The starting design is an 88-residue minibinder against small ribosomal subunit protein bS6 from a SAR202 cluster bacterium.

Target sequence: MPREREYELLMVLSPALDEAGSSKAVENVHKLISDRGGNLTAQEDWGLKRLAYPLRDFREGNYHLARFTIEVGQLRDLEASLRLREEVLRHLLTRVEA

Starting design: MKKEELLKLFEEAFESKDTKELKEIADKINEVFKKQGLPFKIIKAFKNDEGDPAILFLVEDKDGYINELRMYSEDEIEEKLEKFLEEQ

Predicted complex (target, then binder):
């Protein structure tokens, strides 16, 4: 039986994207999750935030939080795929309890 | 200002068992910030099973900037907190 667990993914998206580009970037990340058998359980859009220190020369970023379930064996591949996305300036993936 | 209350709460965050407990502790830290007139708000806290960092706090300052407060062990709490508060 596959071991599914719940995770939170925080991502900081490039502020160079317009509204349509930002929506597409979020859709693309959600697709990376769903392509790996994951299921979104919640999401939050925190909007544009100013950064105390720059990320790739940007002093702002669009913060998006996704909560999802996924098989534990898929996490390494998901993280690798996120690192390839130029629109994702930074991501933090953590397990939700239990 | 009295750092002892904050230090205890940050230590409790390292001892938290789940996401719910961590959020409750972050809310208590925010109440102490408010009570002591410190213009900070933790908007999210993350524990990392891999330990890099062991806990990350996202903290909004008085100007709305997001700061990362990274803690790799309980031994770092006092030094990191003092440095963070001093830089304001």
């Amino acid at each position: 039986m596959p071991r599914e667990r719940e995770y939170e993914l925080l991502m900081v998206l490039s502020p160079a994207l317009d509204e349509a580009g930002s929506s597409k970037a979020v859709e693309n990340v959600h697709k990376l999750i769903s392509d790996r058998g994951g299921n979104l359980t919640a999401q939050e859009d925190w909007g544009l935030k100013r950064l105390a220190y720059p990320l790739r020369d940007f002093r702002e970023g669009n913060y998006h939080l996704a909560r999802f379930t996924i098989e534990v064996g898929q996490l390494r591949d998901l993280e690798a795929s996120l690192r390839l996305r130029e629109e994702v300036l930074r991501h933090l993936l953590t397990r939700v309890e239990a | 200002m009295k750092k002892e209350e904050l230090l205890k709460l940050f230590e409790e965050a390292f001892e938290s068992k789940d996401t719910k407990e961590l959020k409750e502790i972050a809310d208590k830290i925010n109440e102490v910030f408010k009570k002591q007139g410190l213009p900070f708000k933790i908007i999210k806290a993350f524990k990392n099973d891999e330990g890099d960092p062991a806990i990350l706090f996202l903290v909004e300052d008085k100007d709305g900037y997001i700061n990362e407060l990274r803690m790799y062990s309980e031994d770092e709490i006092e030094e990191k907190l003092e440095k963070f508060l001093e830089e304001q």

All structures here are computed, and each effect comes from a prediction of the interface, not from a measurement. The binder lays its three strands against the target's sheet. On the first, binder I43 and K44 rest on target W46, and binder F46 covers target L10, L92 and T94. On the third, binder I66 pairs backbone to backbone with target R50 and A52, while binder E68 and R70 face target R90. A binder loop reaches target E97 through D18. The starting design is the first working design, the one from which mutants are made and against which they are judged.

## Mutant 1: T19→Y + F46→S

Binder T19, in the second helix, grazes target R95, V96 and E97, while binder F46 lies on target L10, L92 and T94. The mutant looks like a step backward in predicted binding, and it has no reliable docked position. Serine probably leaves the leucine patch uncovered, though the bulky tyrosine may also contribute.

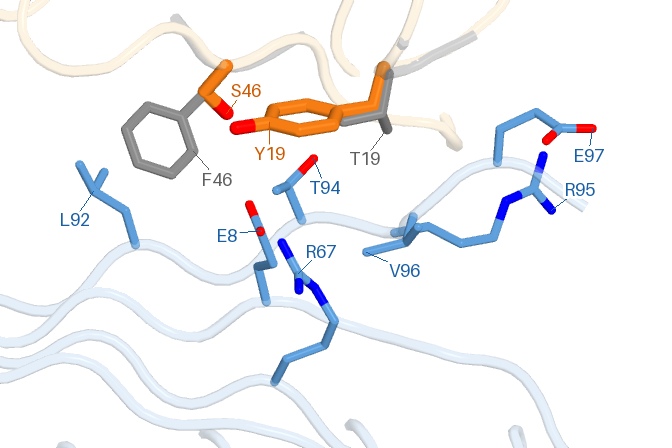
T19→Y + F46→S is overlaid on the earlier pose near target L92, T94 and R95 to E97, with old side chains gray, new ones orange and target residues blue. Only one of the repeated predictions is pictured each time, with dashes for its possible hydrogen bonds; the description keeps to bonds found in a majority of the models.

## Mutant 2: K47→F + Y65→N + I66→E

Binder K47 makes a backbone hydrogen bond to target T94. Binder Y65 covers target R50 to A52, and binder I66 rests on target K49 while pairing with the target backbone. The binding prediction is much weaker, with no dependable pose. Putting polar groups in place of two largely nonpolar side chains may undermine the strand pairing.

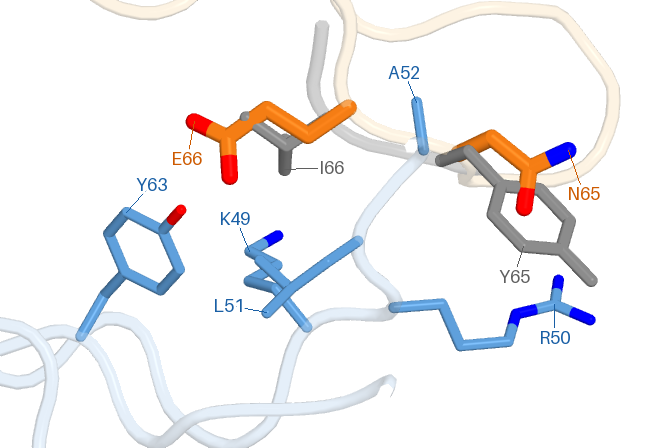
I66→E + Y65→N is overlaid on the earlier pose beside target K49 to A52 and Y63.

## Mutant 3: F46→W + E68→L

Binder F46 sits on the target's leucine patch, and binder E68 forms a salt bridge with target R90. Against the working design, this mutant ranks lower for predicted binding, and its placement is uncertain. Leucine cannot keep the salt bridge, and tryptophan may be too large for the patch.

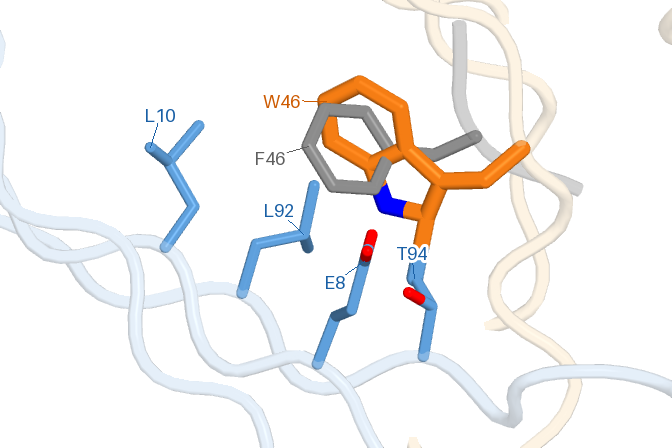
F46→W is shown with target E8, L10, L92 and T94.

## Mutant 4: D18→E + E68→Y

Binder D18 touches target E97 from its loop, and binder E68 pairs with target R90. Modelled binding falls after these mutations, and no clear pose emerges. Tyrosine removes the charge that complements the arginine, a plausible cost, but the longer acid at position 18 could matter too.

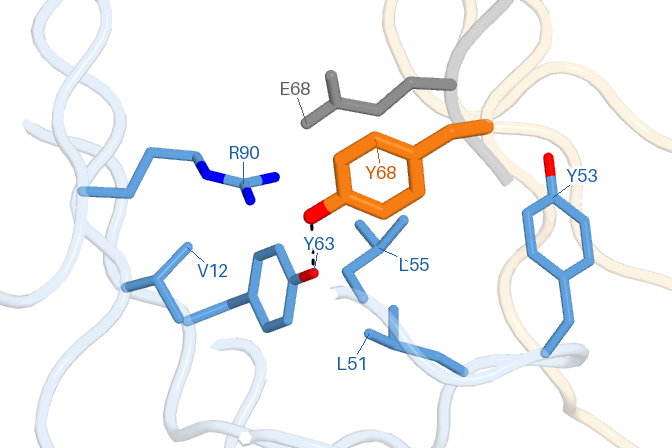
E68→Y is shown among target V12, L51, Y53, Y63 and R90.

## Mutant 5: I43→Y + N67→G

Binder I43 leans on target W46, and binder N67 on target A52. With this pair, expected affinity decreases and the docking becomes unreliable. Glycine offers no side chain and tends to destabilize strands, while tyrosine may crowd the tryptophan.

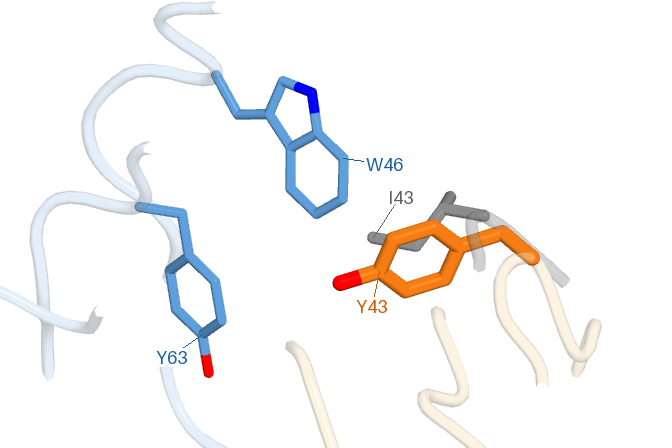
I43→Y is shown beside target W46 and Y63.

## Mutant 6: K47→N + E68→V

Binder K47 bonds to target T94 through the backbone, and binder E68 supplies the counter-charge to target R90. The prediction marks this mutant as a setback, without a trustworthy pose. Valine suits a strand but cannot pair with arginine, so the missing acid is again a suspect, although E68 has never changed alone.

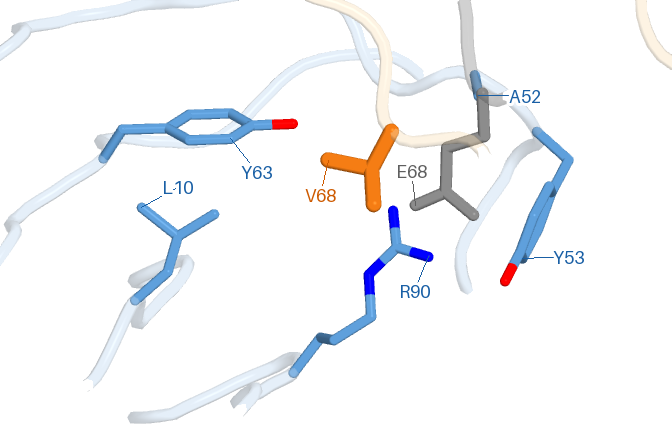
E68→V is shown with target L10, A52, Y53, Y63 and R90.

## Mutant 7: V59→I + D63→N

Binder V59, on the second strand, has no lasting contact with the target, while loop residue D63 makes a backbone hydrogen bond to target R50. The predicted binding is essentially unchanged, and the working design stays. Neither new residue holds a stable contact, which suggests that the bond to R50 is dispensable.

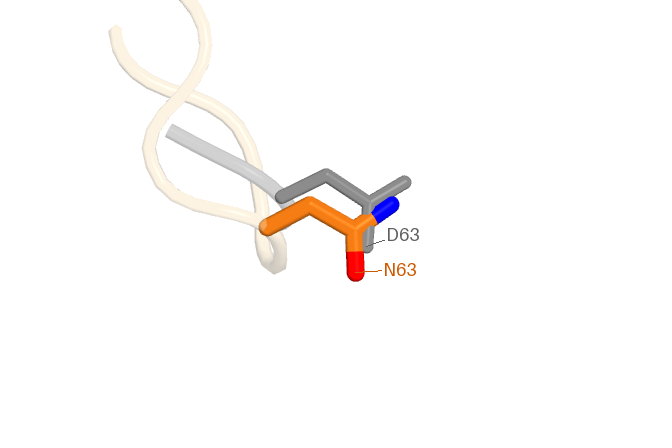
D63→N is shown with no target residue near enough to draw.

## Mutant 8: I43→M + L58→F + E68→K

Binder I43 rests on target W46, binder L58 brushes target L10, W46 and Y63, and binder E68 pairs with target R90. Compared with the working design, the mutant places lower for computed binding and lacks a convincing pose. Lysine would put a positive charge next to the arginine, and phenylalanine may overfill the space at position 58.

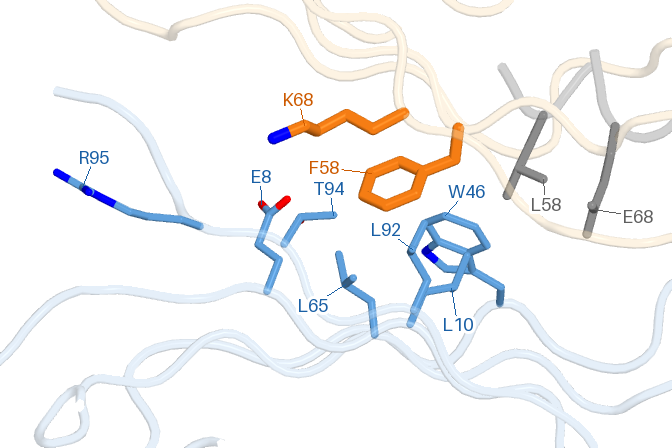
L58→F + E68→K is shown with target residues including L10, W46, L65 and L92.

## Mutant 9: K17→H + I43→A + K47→N

Binder K17 only skims target E97, binder I43 contacts target W46, and binder K47 hydrogen-bonds to target T94. Binding after these mutations is predicted to drop, and the pose is unresolved. Alanine probably covers too little of the tryptophan, though K47→N, shared with mutant 6, could also be responsible.

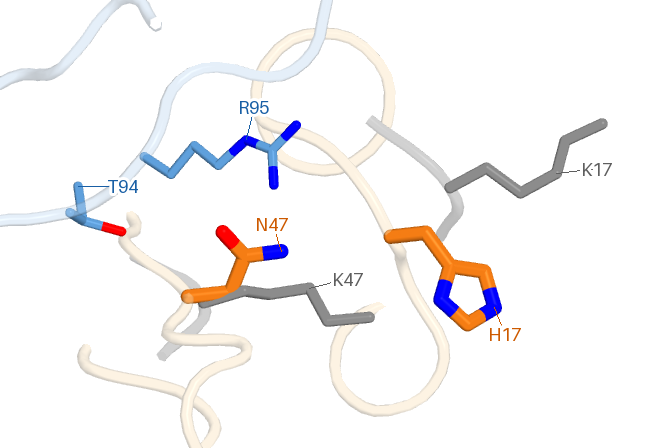
K47→N + K17→H is shown with target T94 and R95.

## Mutant 10: T19→L + E60→K

Binder T19 lies lightly against target R95 to E97, and binder E60, on the second strand, has no consistent target partner. As a result of the pair, predicted affinity decreases sharply, and no credible pose remains. Such sparse contacts do not explain the loss, though a new lysine could be unwelcome on a target face rich in basic residues.

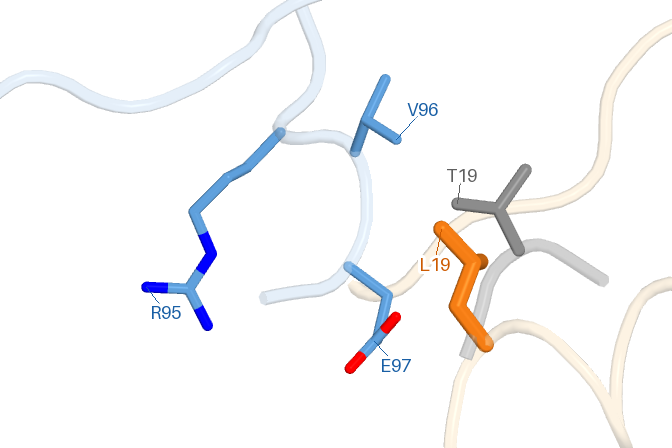
T19→L is overlaid on the earlier pose beside target R95, V96 and E97.

## Mutant 11: I43→L + L58→I

Binder I43 sits on target W46, and binder L58 just reaches target L10, W46 and Y63. In the model this mutant looks like a wash, and it is not kept. Binder L43 still covers target W46, and binder I58 settles against target L10. Both positions appear to tolerate another aliphatic side chain of the same size.

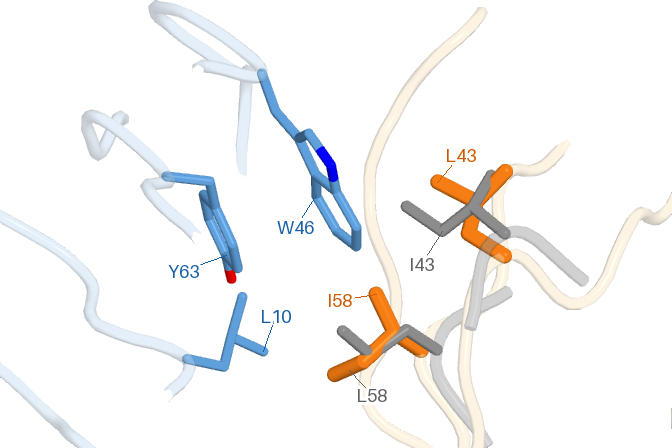
L58→I + I43→L is shown with target L10, W46 and Y63.

## Mutant 12: K20→M + N67→H

Binder K20, in the second helix, makes no regular contact with the target, and binder N67 touches target A52. The call on predicted binding is an improvement, so this mutant becomes the working design. Binder M20 stays out of contact, and binder H67 keeps the contact with A52. The ring may cover the alanine more fully, but the contacts give no clear explanation.

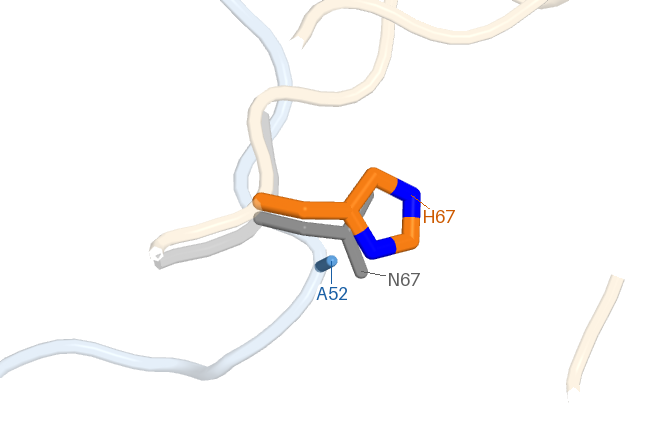
N67→H is shown against target A52.

## Mutant 13: F46→V + L58→D + Y65→K

In the new working design, binder F46 contacts target L10 and T94, binder L58 meets target W46, and binder Y65 lies on target R50 and A52. Benchmarked against that design, the mutant ranks far lower for predicted binding and finds no reliable pose. All three mutations are plausible liabilities: less cover for the leucine, an acid against tryptophan, and a lysine beside arginine.

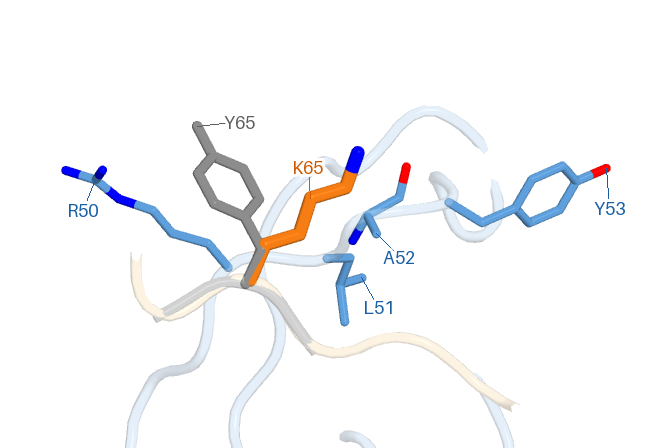
Y65→K is overlaid on the earlier pose next to target R50, L51, A52 and Y53.

## Mutant 14: L58→I + Y65→V

Binder L58 rests on target W46, and binder Y65 on target R50 and A52. Modelled binding improves greatly, and both mutations enter the working design. Binder I58 now spans target L10 and W46, and binder V65 covers target R50, L51 and A52. Elsewhere, binder K44 and F46 reach target L65, and binder E68 gains a hydrogen bond to target Y63.

Isoleucine and valine are beta-branched and favor strands, so they may let the sheets fit more closely. Mutant 11, which also contained L58→I, left the prediction level. That hints at a role for the valine, but the background and partner mutation differ.

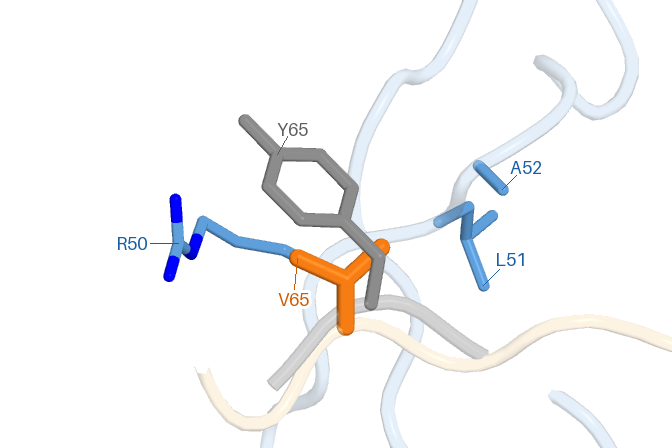
Y65→V is shown with target R50, L51 and A52.

## Mutant 15: D18→E + D52→E

Binder D18 now lies against target E97 and A98, and binder D52, in another loop, grazes target L92. With both acids lengthened, expected affinity decreases. Binder E18 keeps only A98, binder E52 has no stable contact, and binder E50 ends up near target E79. Reduced packing and repulsion between those glutamates may both contribute.

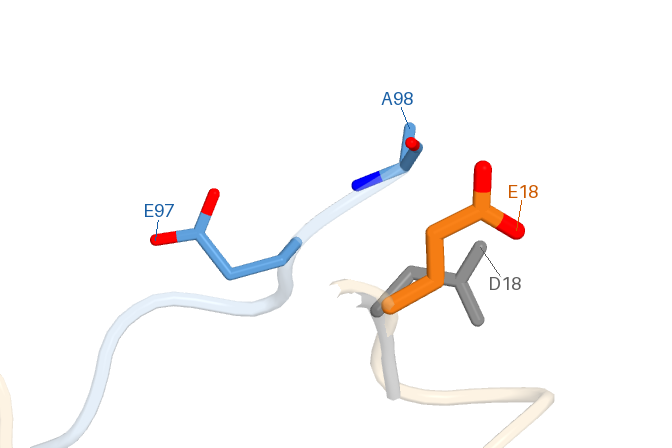
D18→E is shown beside target E97 and A98.

## Mutant 16: L9→A + E21→S

Binder L9 and E21, in the first and second helices, have no persistent target contacts. The mutant looks like a step down in computed binding. The new residues also stay clear of the target, yet binder D18 loses target E97 and A98, and binder T19 loses its backbone pairing with E97. Binder K47 regains its bond to target T94, apparently too little to compensate. The mutations may loosen the helices that position the loop.

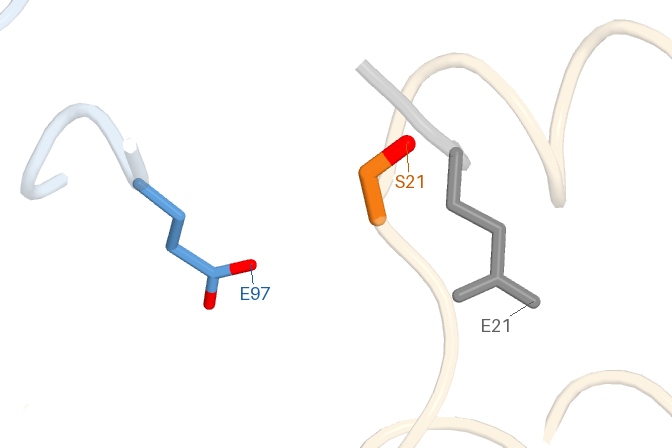
E21→S is shown with target E97.

## Mutant 17: D18→E + E60→K + R70→L

Binder D18 contacts target E97 and A98, binder E60 now forms a salt bridge with target K49, and binder R70 sits near the like-charged target R90. Predicted binding weakens severely, leaving no dependable pose. Lysine at position 60 would turn attraction to K49 into repulsion, which also fits mutant 10. Any relief from removing R70 is masked.

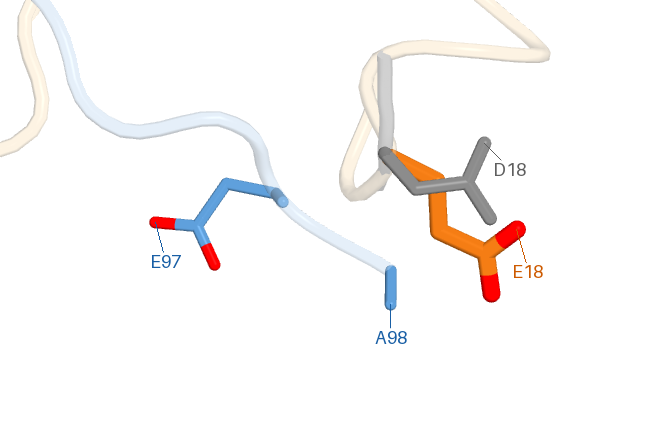
D18→E is overlaid on the earlier pose near target E97 and A98.

## Mutant 18: D18→F + R70→E + E82→D

Binder D18 lies on target E97 and A98, binder R70 faces target R90, and binder E82, in the third helix, is out of contact. Set against the working design, this mutant ranks higher for predicted binding and is carried forward. Binder E70 forms a salt bridge with R90, and binder F18 keeps both target neighbors without placing an acid beside E97. Binder D82 makes no lasting contact, and binder I58 loses target L10. Removing either charge conflict could explain the gain.

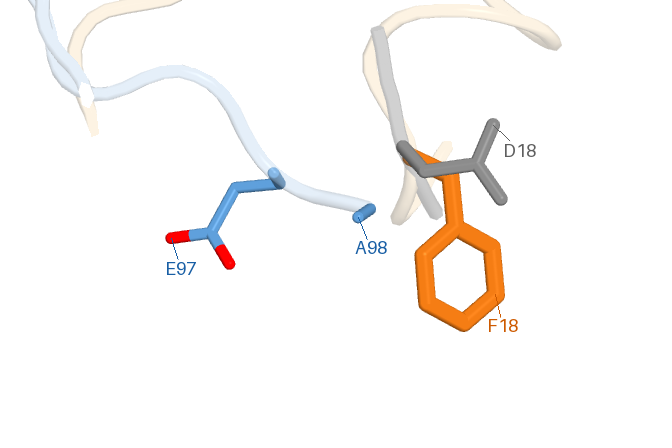
D18→F is shown against target E97 and A98.

## What the target asks of a binder

Mutant 18 is the best design overall, with a confidently modelled interface and far better predicted binding than the start. It carries D18→F, K20→M, L58→I, Y65→V, N67→H, R70→E and E82→D.

Final design: MKKEELLKLFEEAFESKFTMELKEIADKINEVFKKQGLPFKIIKAFKNDEGDPAILFIVEDKDGVIHELEMYSEDEIEEKLDKFLEEQ

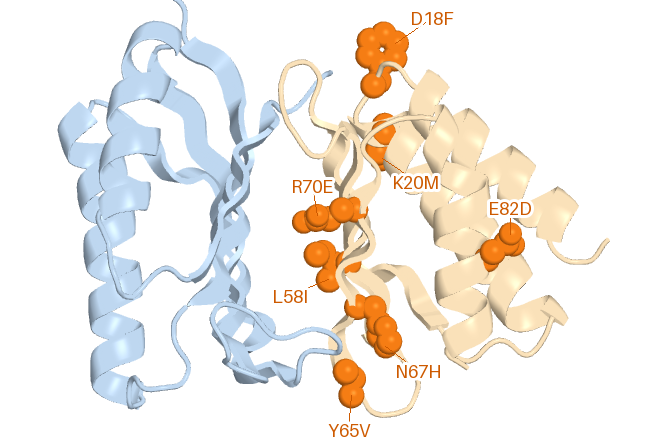
The final complex shows the target in pale blue and the binder in pale orange, with side chains that differ from the start as orange spheres.

The predictions favor a binder strand paired with the backbone of target R50 and A52, with compact, beta-branched residues at binder positions 65 and 66 and histidine at 67. Next to it, they favor nonpolar cover: phenylalanine at binder 46 over target L10, L65, L92 and T94, leucine at binder 56 on target L92, and medium aliphatic side chains at binder 43 and 58 on target W46.

Around that core, the favored charges complement the target's: glutamates at binder 68 and 70 for target R90, glutamate at binder 60 for target K49, and lysine at binder 44 for target E8. At the target's tail, the best model has binder F18 against E97 and A98, and binder T19 hydrogen-bonded to the E97 backbone.

The predictions argue against basic residues facing target K49, R50 or R90, charged or small polar residues in the nonpolar core, glutamate at binder 18, bulk at binder 19, and trimming the supporting helices. Every mutant combines several mutations, so each single-position preference remains an inference.